# Antibody Fv variants at a helix-and-loop site on holo-[acyl-carrier-protein] synthase

## The target and its site

The target was bacterial holo-[acyl-carrier-protein] synthase, the enzyme that attaches the phosphopantetheine arm to acyl carrier protein.

Target sequence: MIFGIGVDIVKISRIKNMKSCDKFAKKILSDKELSNFNELDENSKISYLSKQFAAKEAFSKAFGTGISGDVRLKEIRILRNENGKPYMHAGKVLKKHMDNLGIREAHVSLSDEDNYVIAYALLER

The binder was an antibody Fv, made up of a heavy (VH) and a light (VL) variable domain. Residues were numbered sequentially along each chain, without an antibody numbering scheme.

Starting design: VH: EVQLVESGGGLVQPGGSLKLSCAASGFTFSDYGMNWVRQAPGKGLEWVARINSKSNNYDTYYADSVKDRFTISRDDSKNTAYLQMNNLKTEDTAVYYCARSWDSDSYDLPYWGQGTLVTVSS VL: QTVVTQEPSLTVSPGGTVTLTCGSSTGAIDFFTDLNWVQQKPGQAPRGLIGSDYGRFSGTPARFSGSLLGGKAALTLSGVQPEDEAEYYCLLELDNGAVFGGGTKLTVL

In silico complex, binder last:
């Protein structure tokens, strides 16, 4: 049973043209995500941040609240498995929030062009 | 435990000078930006000045109201930030707080001192 | 000249919910804007509450939450306690400095 869905589109130039992408990364990324980010070259950093931000925003919309309280961008962790497939791993606070709402599964899909990233998020009971 | 202790406040006549100190302990001082914030009696908070961490080249920034009269500095070997205030005016009367940034390049201010009173009057 | 606007005063009953807002004269506040929240209780020094990442600083009670609301930054207190009676300031980062809002006096009755 679907709890909620969210979609977000990010213009990559918005991230690319920031005064400090590193400052923005520290703002939105968990420690694990930040470690992965710091290992990337500069072009890959912009692409990674755009995807992470789009996915995190899509999930915040799927919760129906946006970024607030127990739904924070660092708690919405977008990781990759061995095959490079993205998945969401909830931080402790968000996991407890999801349990209280009866949310059992989370799904994410990403698509990008040269200028844009689209993220789709789905939460299931 | 993060501690910030301001000193050097007092009574001064208009046109005079004072130097405030903020002694810091409980953290690696050189890793953080330091700020001065003031509060006139019965009024709100006013950001005054910032000095960046060592890793950000000790860059300084000032509110327009104090630019060219106040100078922020720090001595990392003494874990101390300073505010040199020259050509003081009656509108500079306030409690002056020092505040530590969250990290090296943020204006997020989690930790504050207790403040020191500066009174500028005839 | 950037002006940061907050409600001058708000009143809430114990156990109630209140939302304080913070707006900028230069445009809508979004997630790319760096803004943090500071509490000052009567006769006390200020302390930080919520960072620009909407995270609570150490010692900030869970009843405080930061968010975005209609182009403004928002601070929501759920289950307000008598000790939450204080002035609340937002601090907006600018290119070459920062500016405080005028503050909101929260009265708990």
């Amino acid at each position: 049973m679907i709890f909620g869905i969210g979609v977000d589109i990010v213009k990559i130039s918005r991230i690319k043209n920031m005064k400090s992408c590193d400052k923005f990364a520290k703002k939105i990324l968990s420690d694990k995500e930040l470690s992965n980010f710091n290992e990337l070259d500069e072009n890959s950093k912009i692409s990674y941040l755009s995807k992470q931000f789009a996915a995190k925003e899509a999930f915040s919309k799927a919760f129906g609240t946006g970024i607030s309280g127990d739904v924070r961008l660092k708690e919405i962790r977008i990781l990759r498995n061995e095959n490079g497939k993205p998945y969401m791993h909830a931080g402790k606070v968000l996991k407890k929030h999801m349990d209280n709402l009866g949310i059992r599964e989370a799904h994410v899909s990403l698509s990008d062009e040269d200028n844009y990233v689209i993220a789709y998020a789905l939460l299931e009971r | 435990e993060v501690q910030l202790v301001e000193s050097g406040g007092g009574l001064v006549q208009p046109g005079g000078s004072l130097k405030l100190s903020c002694a810091a302990s409980g953290f690696t001082f050189s890793d953080y930006g330091m700020n001065w914030v003031r509060q006139a009696p019965g009024k709100g908070l006013e950001w005054v000045a910032r000095i960046n961490s060592k890793s950000n080249n000790y860059d300084t920034y000032y509110a327009d109201s104090v630019k060219d009269r106040f100078t922020i500095s720090r001595d990392d070997s003494k874990n101390t930030a300073y505010l040199q205030m020259n050509n003081l005016k009656t509108e500079d009367t306030a409690v002056y707080y020092c505040a530590r940034s969250w990290d090296s390049d943020s204006y997020d201010l989690p930790y504050w001192g207790q403040g020191t009173l500066v009174t500028v009057s005839s | 000249q950037t002006v940061v606007t907050q409600e001058p005063s708000l009143t809430v009953s114990p156990g109630g919910t209140v939302t304080l807002t913070c707006g900028s004269s230069t445009g809508a506040i979004d997630f790319f804007t760096d803004l943090n929240w500071v509490q000052q209780k009567p006769g006390q020094a200020p302390r930080g509450l919520i960072g620009s990442d909407y995270g609570r600083f150490s010692g900030t009670p869970a009843r405080f939450s930061g968010s975005l609301l209609g182009g403004k930054a928002a601070l929501t207190l759920s289950g307000v306690q008598p000790e939450d009676e204080a002035e609340y300031y937002c601090l907006l980062e600018l290119d070459n400095g920062a500016v405080f809002g005028g503050g909101t006096k929260l009265t708990v009755l």

The site on the target combined helical residues (Arg14, Ile15, Lys23, Phe24, Lys26, Lys27, Phe53, Leu73 and Lys74) with loop residues (Met18, Lys19, Ile67, Ser68, Gly69 and Arg72). All structures and effects on binding described here were predicted by computer, and none was measured. Each design was built on the best design so far and compared with it.

## CDR-L1 and the two CDR3 loops

The first design carried VL Phe32Trp in CDR-L1. The starting Fv had no reliable placement on the target, so no contacts could be assigned to VL Phe32 or to any of its other residues. The predicted effect was negative. Enlarging the aromatic ring left the placement unresolved, and no structural reason could be given. Phenylalanine was kept.

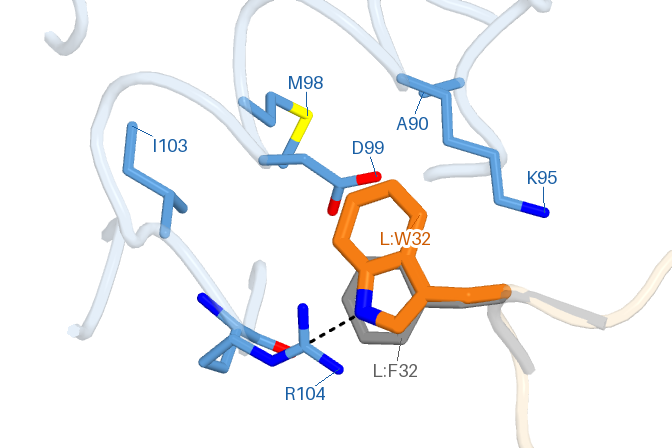
VL Phe32Trp near target Lys95, Met98 and Ile103, with the old binder laid onto the new pose and the old side chain in gray, the new one in orange and target residues in blue. In every panel, a dashed line is a polar contact in that particular model; the text goes by what most predictions agree on, which may be fewer bonds.

The next design combined VH Asp105Gln in CDR-H3 with VL Phe31Asp/Thr33Asp in CDR-L1, removing an acid from one loop and adding two to the other. None of the original residues had known partners. Together the substitutions had a negative predicted effect and were dropped. The complex was still undefined, and their separate contributions could not be told apart.

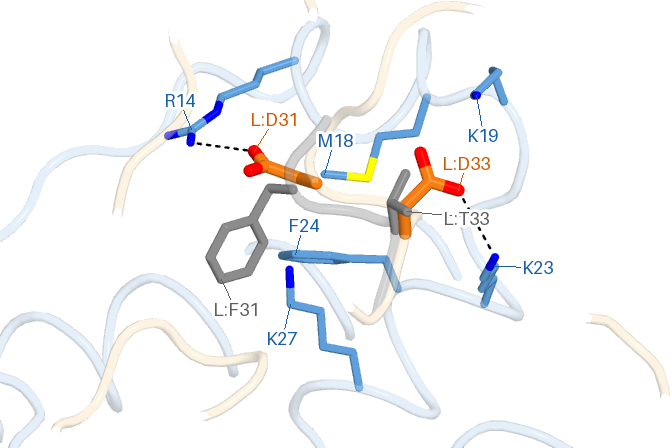
VL Phe31Asp/Thr33Asp near target Arg14, Met18, Lys23, Phe24 and Lys27, with the old binder laid onto the new pose.

VL Glu93Lys reversed the charge of a CDR-L3 residue whose contacts were likewise unknown. Its predicted effect was negative, and glutamate stayed. An added positive charge might suit a site rich in lysine and arginine poorly, but there was no dependable structure against which to check that inference.

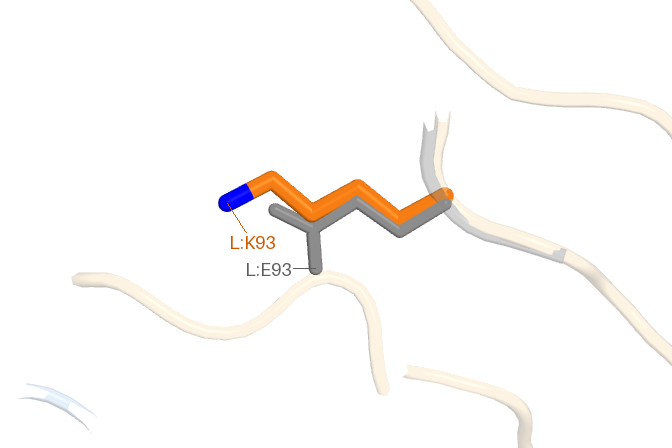
VL Glu93Lys, with the old binder laid onto the new pose and no target residue close enough to be drawn.

VL Phe31Met/Phe32Tyr/Arg56Gln altered both CDR-L1 phenylalanines and removed a positive charge from CDR-L2, all at positions with no assigned partners. The effect on predicted binding was negative. The Fv again lacked a settled orientation, leaving the result unexplained, and none of the three substitutions was retained.

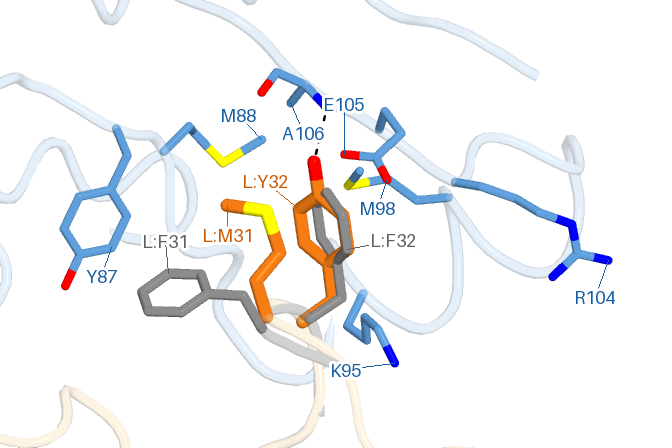
VL Phe31Met/Phe32Tyr near target Tyr87, Met88, Met98 and Arg104, with the old binder laid onto the new pose.

In CDR-L3, VL Asp95Glu lengthened an acidic side chain by one methylene group. What the aspartate touched could not be established. The prediction showed a negative effect, with no trustworthy contacts to account for it, and the starting Fv remained the best design so far.

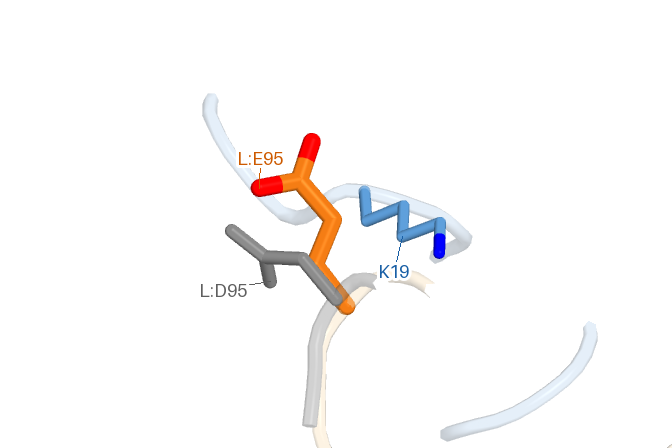
VL Asp95Glu, drawn with target Lys19.

VL Asp34Tyr replaced a short CDR-L1 acid, also without defined contacts, with a phenolic ring. The predicted effect was large and positive. The Fv now took up a well-defined position, in which VL Tyr34 lay against target Lys23 and Lys27 and hydrogen-bonded to the backbone of target Phe24. Lysine has a long hydrocarbon stem beneath its charged tip, and an aromatic ring can cover that stem as aspartate cannot. This packing, together with a directional hydrogen bond, probably anchored the loop. The substitution was carried forward.

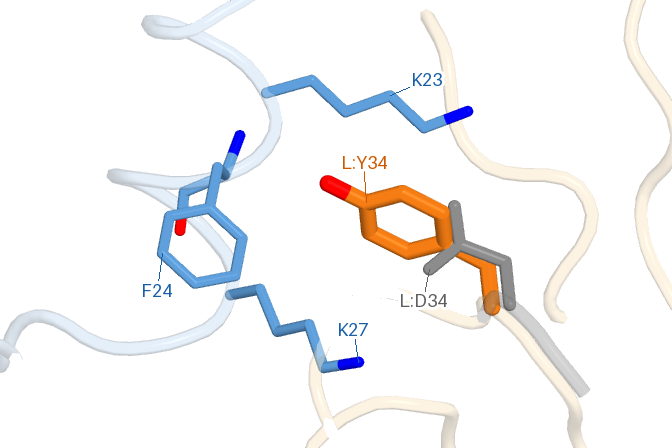
VL Asp34Tyr beside target Lys23, Phe24 and Lys27.

## Around target Lys19, Lys23 and Lys26

VH Asp105Trp was made in CDR-H3. In the best design so far, this aspartate formed a salt bridge with target Lys26, rested against target Lys23 and made a backbone hydrogen bond to that same lysine. The substitution had a strongly negative predicted effect and was discarded. The Fv could no longer be placed with confidence. Loss of the charge pair was a likely cause, although the bulk of the indole ring may also have been hard to accommodate.

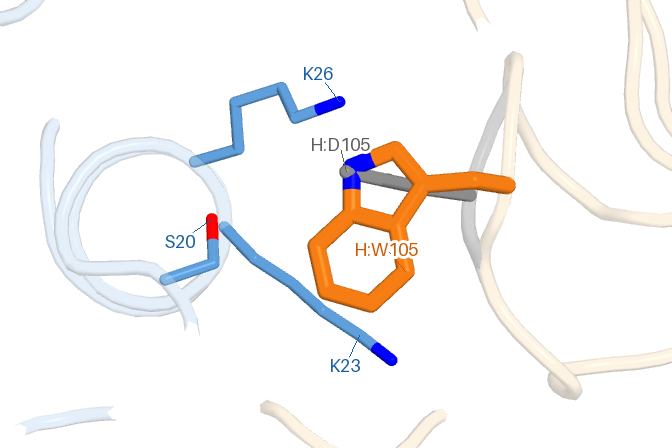
VH Asp105Trp near target Ser20, Lys23 and Lys26, with the variant laid onto the earlier design's pose.

VL Asp95Asn exchanged an acid for an amide of similar shape, at a residue that made a backbone hydrogen bond to target Lys19. The predicted effect was essentially neutral. Asparagine preserved that bond, and elsewhere VL Phe31 gained a contact with target Leu73. Because the hydrogen bond involved the backbone, it apparently did not need a charged side chain. With no clear gain, the aspartate was retained.

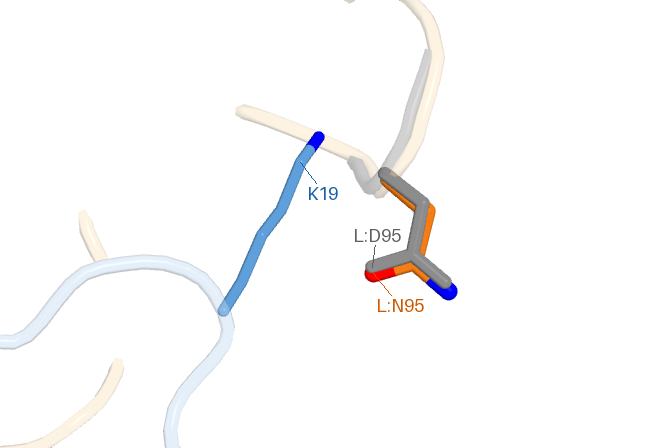
VL Asp95Asn beside target Lys19.

## The patch around target Phe53 and the charged residues of the site

VL Phe31Val put a small, branched side chain into CDR-L1. The phenylalanine had touched target Phe53, Glu57 and Ile67 and made a backbone hydrogen bond to target Lys27. Here the predicted effect was positive, and the variant became the best design so far. Valine kept the hydrogen bond and the packing against target Phe53 and Ile67 but did not reach Glu57, while neighbouring VL Phe32 lost its contact with target Ile15. The gain therefore did not come from contacting more residues. A compact side chain may have fitted the nonpolar patch more comfortably, without pressing a ring against a carboxylate.

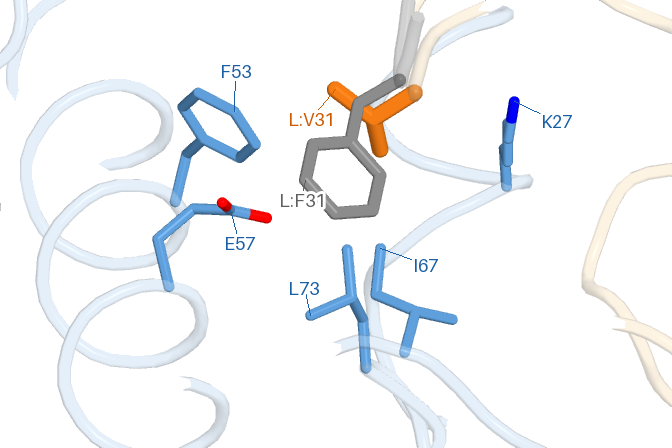
VL Phe31Val among target Lys27, Phe53, Glu57, Ile67 and Leu73.

Another design joined VH Asp105Trp to VL Tyr34Asp/Glu93Leu. All three original residues engaged target Lys23: VH Asp105 through packing and a backbone hydrogen bond, VL Tyr34 through packing, and VL Glu93 through a salt bridge. The aspartate also paired with target Lys26, and the tyrosine contacted target Lys27 and the Phe24 backbone. A large negative effect was predicted, and the set was rejected. No reliable binding mode remained, plausibly because the interactions around target Lys23 were disrupted all at once. Earlier designs had disfavored both VH Trp105 and VL Asp34, so the cost of VL Glu93Leu itself could not be judged.

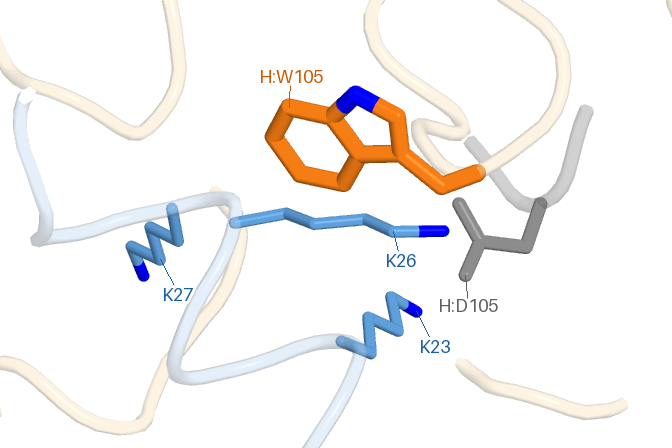
VH Asp105Trp, drawn with target Lys23, Lys26 and Lys27.

VL Phe32Ile/Ser52Trp/Asp53Gln spanned CDR-L1 and CDR-L2. VL Phe32 had nestled among target Arg14, Met18, Phe24 and Phe53, whereas VL Ser52 only grazed target Lys27. VL Asp53 had lain against target Lys27 and Lys74, forming a salt bridge with the latter. The predicted effect was strongly negative, the orientation of the Fv became uncertain, and the substitutions were not kept. Removing a well-surrounded ring, adding bulk near target Lys27 and neutralizing the acid could each have contributed.

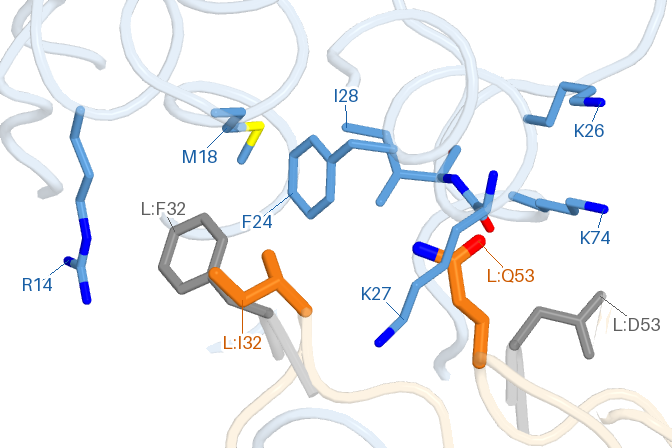
VL Phe32Ile/Asp53Gln near target Arg14, Met18, Phe24, Lys27 and Lys74, with the variant laid onto the earlier design's pose.

## Around target Lys27, Arg72 and Lys74

VH Trp102Leu was tested with VL Thr33Asp/Tyr54Phe. VH Trp102 had no persistent contact with the target, VL Thr33 made a backbone hydrogen bond to target Lys27, and VL Tyr54 packed against target Lys27, Ile67 and Arg72. The combination had a positive predicted effect, and all three substitutions were carried forward. VH Leu102 likewise had no steady partner, and VL Asp33 preserved the backbone bond. VL Phe54 stayed against target Ile67 and Arg72 but no longer touched Lys27.

These contacts did not explain the gain, and no single substitution could be credited. The added acid may have complemented the basic surface without forming a salt bridge. However, VL Thr33Asp had also been part of an earlier unfavorable combination, so it did not ensure an improvement.

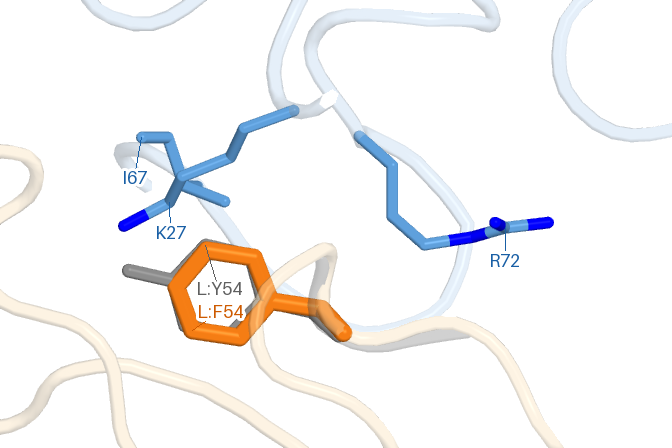
VL Tyr54Phe with target Lys27, Ile67 and Arg72.

VH Ser104Met was then combined with VL Asp53Arg/Asp95Leu. The serine had made only glancing contact with target Lys26. VL Asp53 had packed against target Lys27 and Lys74 and paired with the charge of Lys74, while VL Asp95 made its backbone hydrogen bond to target Lys19. The effect on modelled binding was large and negative, so the best design so far was unchanged. The variant had no dependable position on the target. Repulsion between the new arginine and the two lysines was a reasonable explanation, although the other substitutions may have shared in the loss.

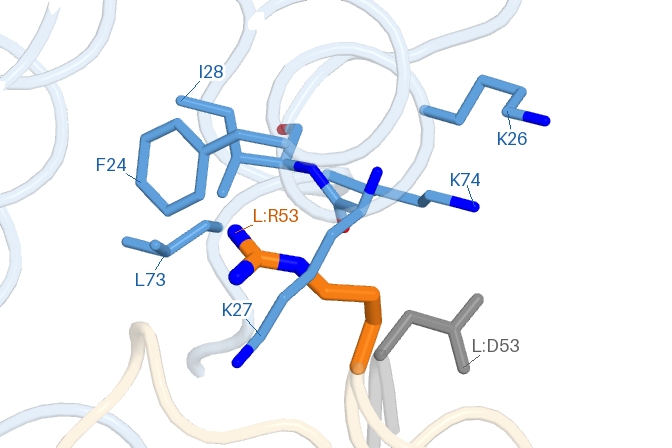
VL Asp53Arg near target Lys26, Lys27, Leu73 and Lys74, with the variant laid onto the earlier design's pose.

VL Asp33Gly/Tyr34Phe/Asp95Leu changed three hydrogen-bonding residues. VL Asp33 and Asp95 had made backbone bonds to target Lys27 and Lys19, respectively, and VL Tyr34 had bonded to the target Phe24 backbone while lying against Lys23 and Lys27. The predicted effect was strongly negative, and the design was set aside.

Much of the modelled interface nevertheless survived. VL Gly33 and Leu95 kept their backbone bonds, the leucine added packing against target Lys19, and VL Phe34 still touched target Lys23 and Lys27. The bond to target Phe24 disappeared with the tyrosine hydroxyl, however, and VH Arg50 now lay close to the like charge of target Lys23. The missing hydroxyl may have mattered, but so might the loss of two acids or the flexibility introduced by glycine.

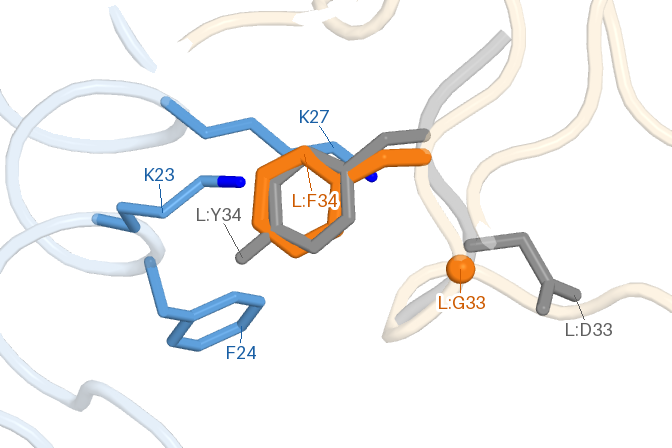
VL Asp33Gly/Tyr34Phe beside target Lys23, Phe24 and Lys27.

## The interface as a whole

The best design overall carried VH Trp102Leu and VL Phe31Val/Thr33Asp/Asp34Tyr/Tyr54Phe. Its interface was confidently modelled, and the predicted effect relative to the start was large and positive.

Final design: VH: EVQLVESGGGLVQPGGSLKLSCAASGFTFSDYGMNWVRQAPGKGLEWVARINSKSNNYDTYYADSVKDRFTISRDDSKNTAYLQMNNLKTEDTAVYYCARSLDSDSYDLPYWGQGTLVTVSS VL: QTVVTQEPSLTVSPGGTVTLTCGSSTGAIDVFDYLNWVQQKPGQAPRGLIGSDFGRFSGTPARFSGSLLGGKAALTLSGVQPEDEAEYYCLLELDNGAVFGGGTKLTVL

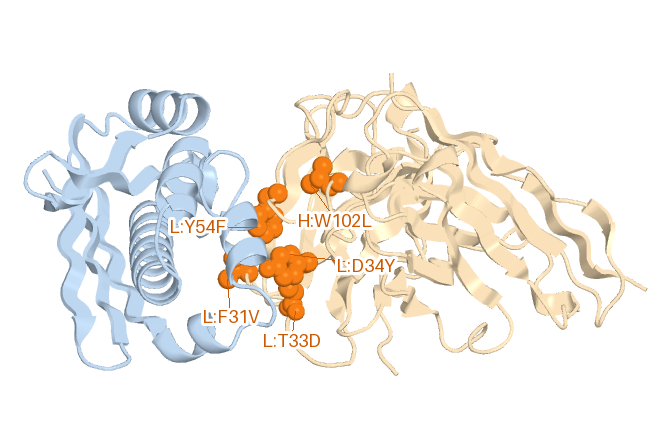
The whole final complex, with the target in pale blue, the binder in pale orange and the side chains that differ from the start as orange spheres.

The predictions favored a binder centred on CDR-L1. The clearest preference was for tyrosine at VL 34, with a ring to lie against target Lys23 and Lys27 and a hydroxyl to reach the Phe24 backbone. At VL 31, compact valine was preferred to phenylalanine against target Phe53 and Ile67. VL Phe32 supplied aromatic packing against target Arg14, Met18, Phe24 and Phe53, and VL Phe54 did so against target Ile67 and Arg72, although neither was varied alone within a defined complex.

Alongside this packing, the favored design matched the target's positive charges with acids. VH Asp103 and Asp105 paired with target Lys26, VL Asp30 with target Arg14, VL Asp53 with target Lys74, and VL Glu93 with target Lys23. VL 33 and VL 95 contributed backbone hydrogen bonds, and the latter tolerated asparagine. The predictions argued against tryptophan at VH 105 and aspartate at VL 34. Less directly, they also disfavored removing the VL Tyr34 hydroxyl, stripping away salt-bridging acids, or bringing positive side chains up to the target's lysines.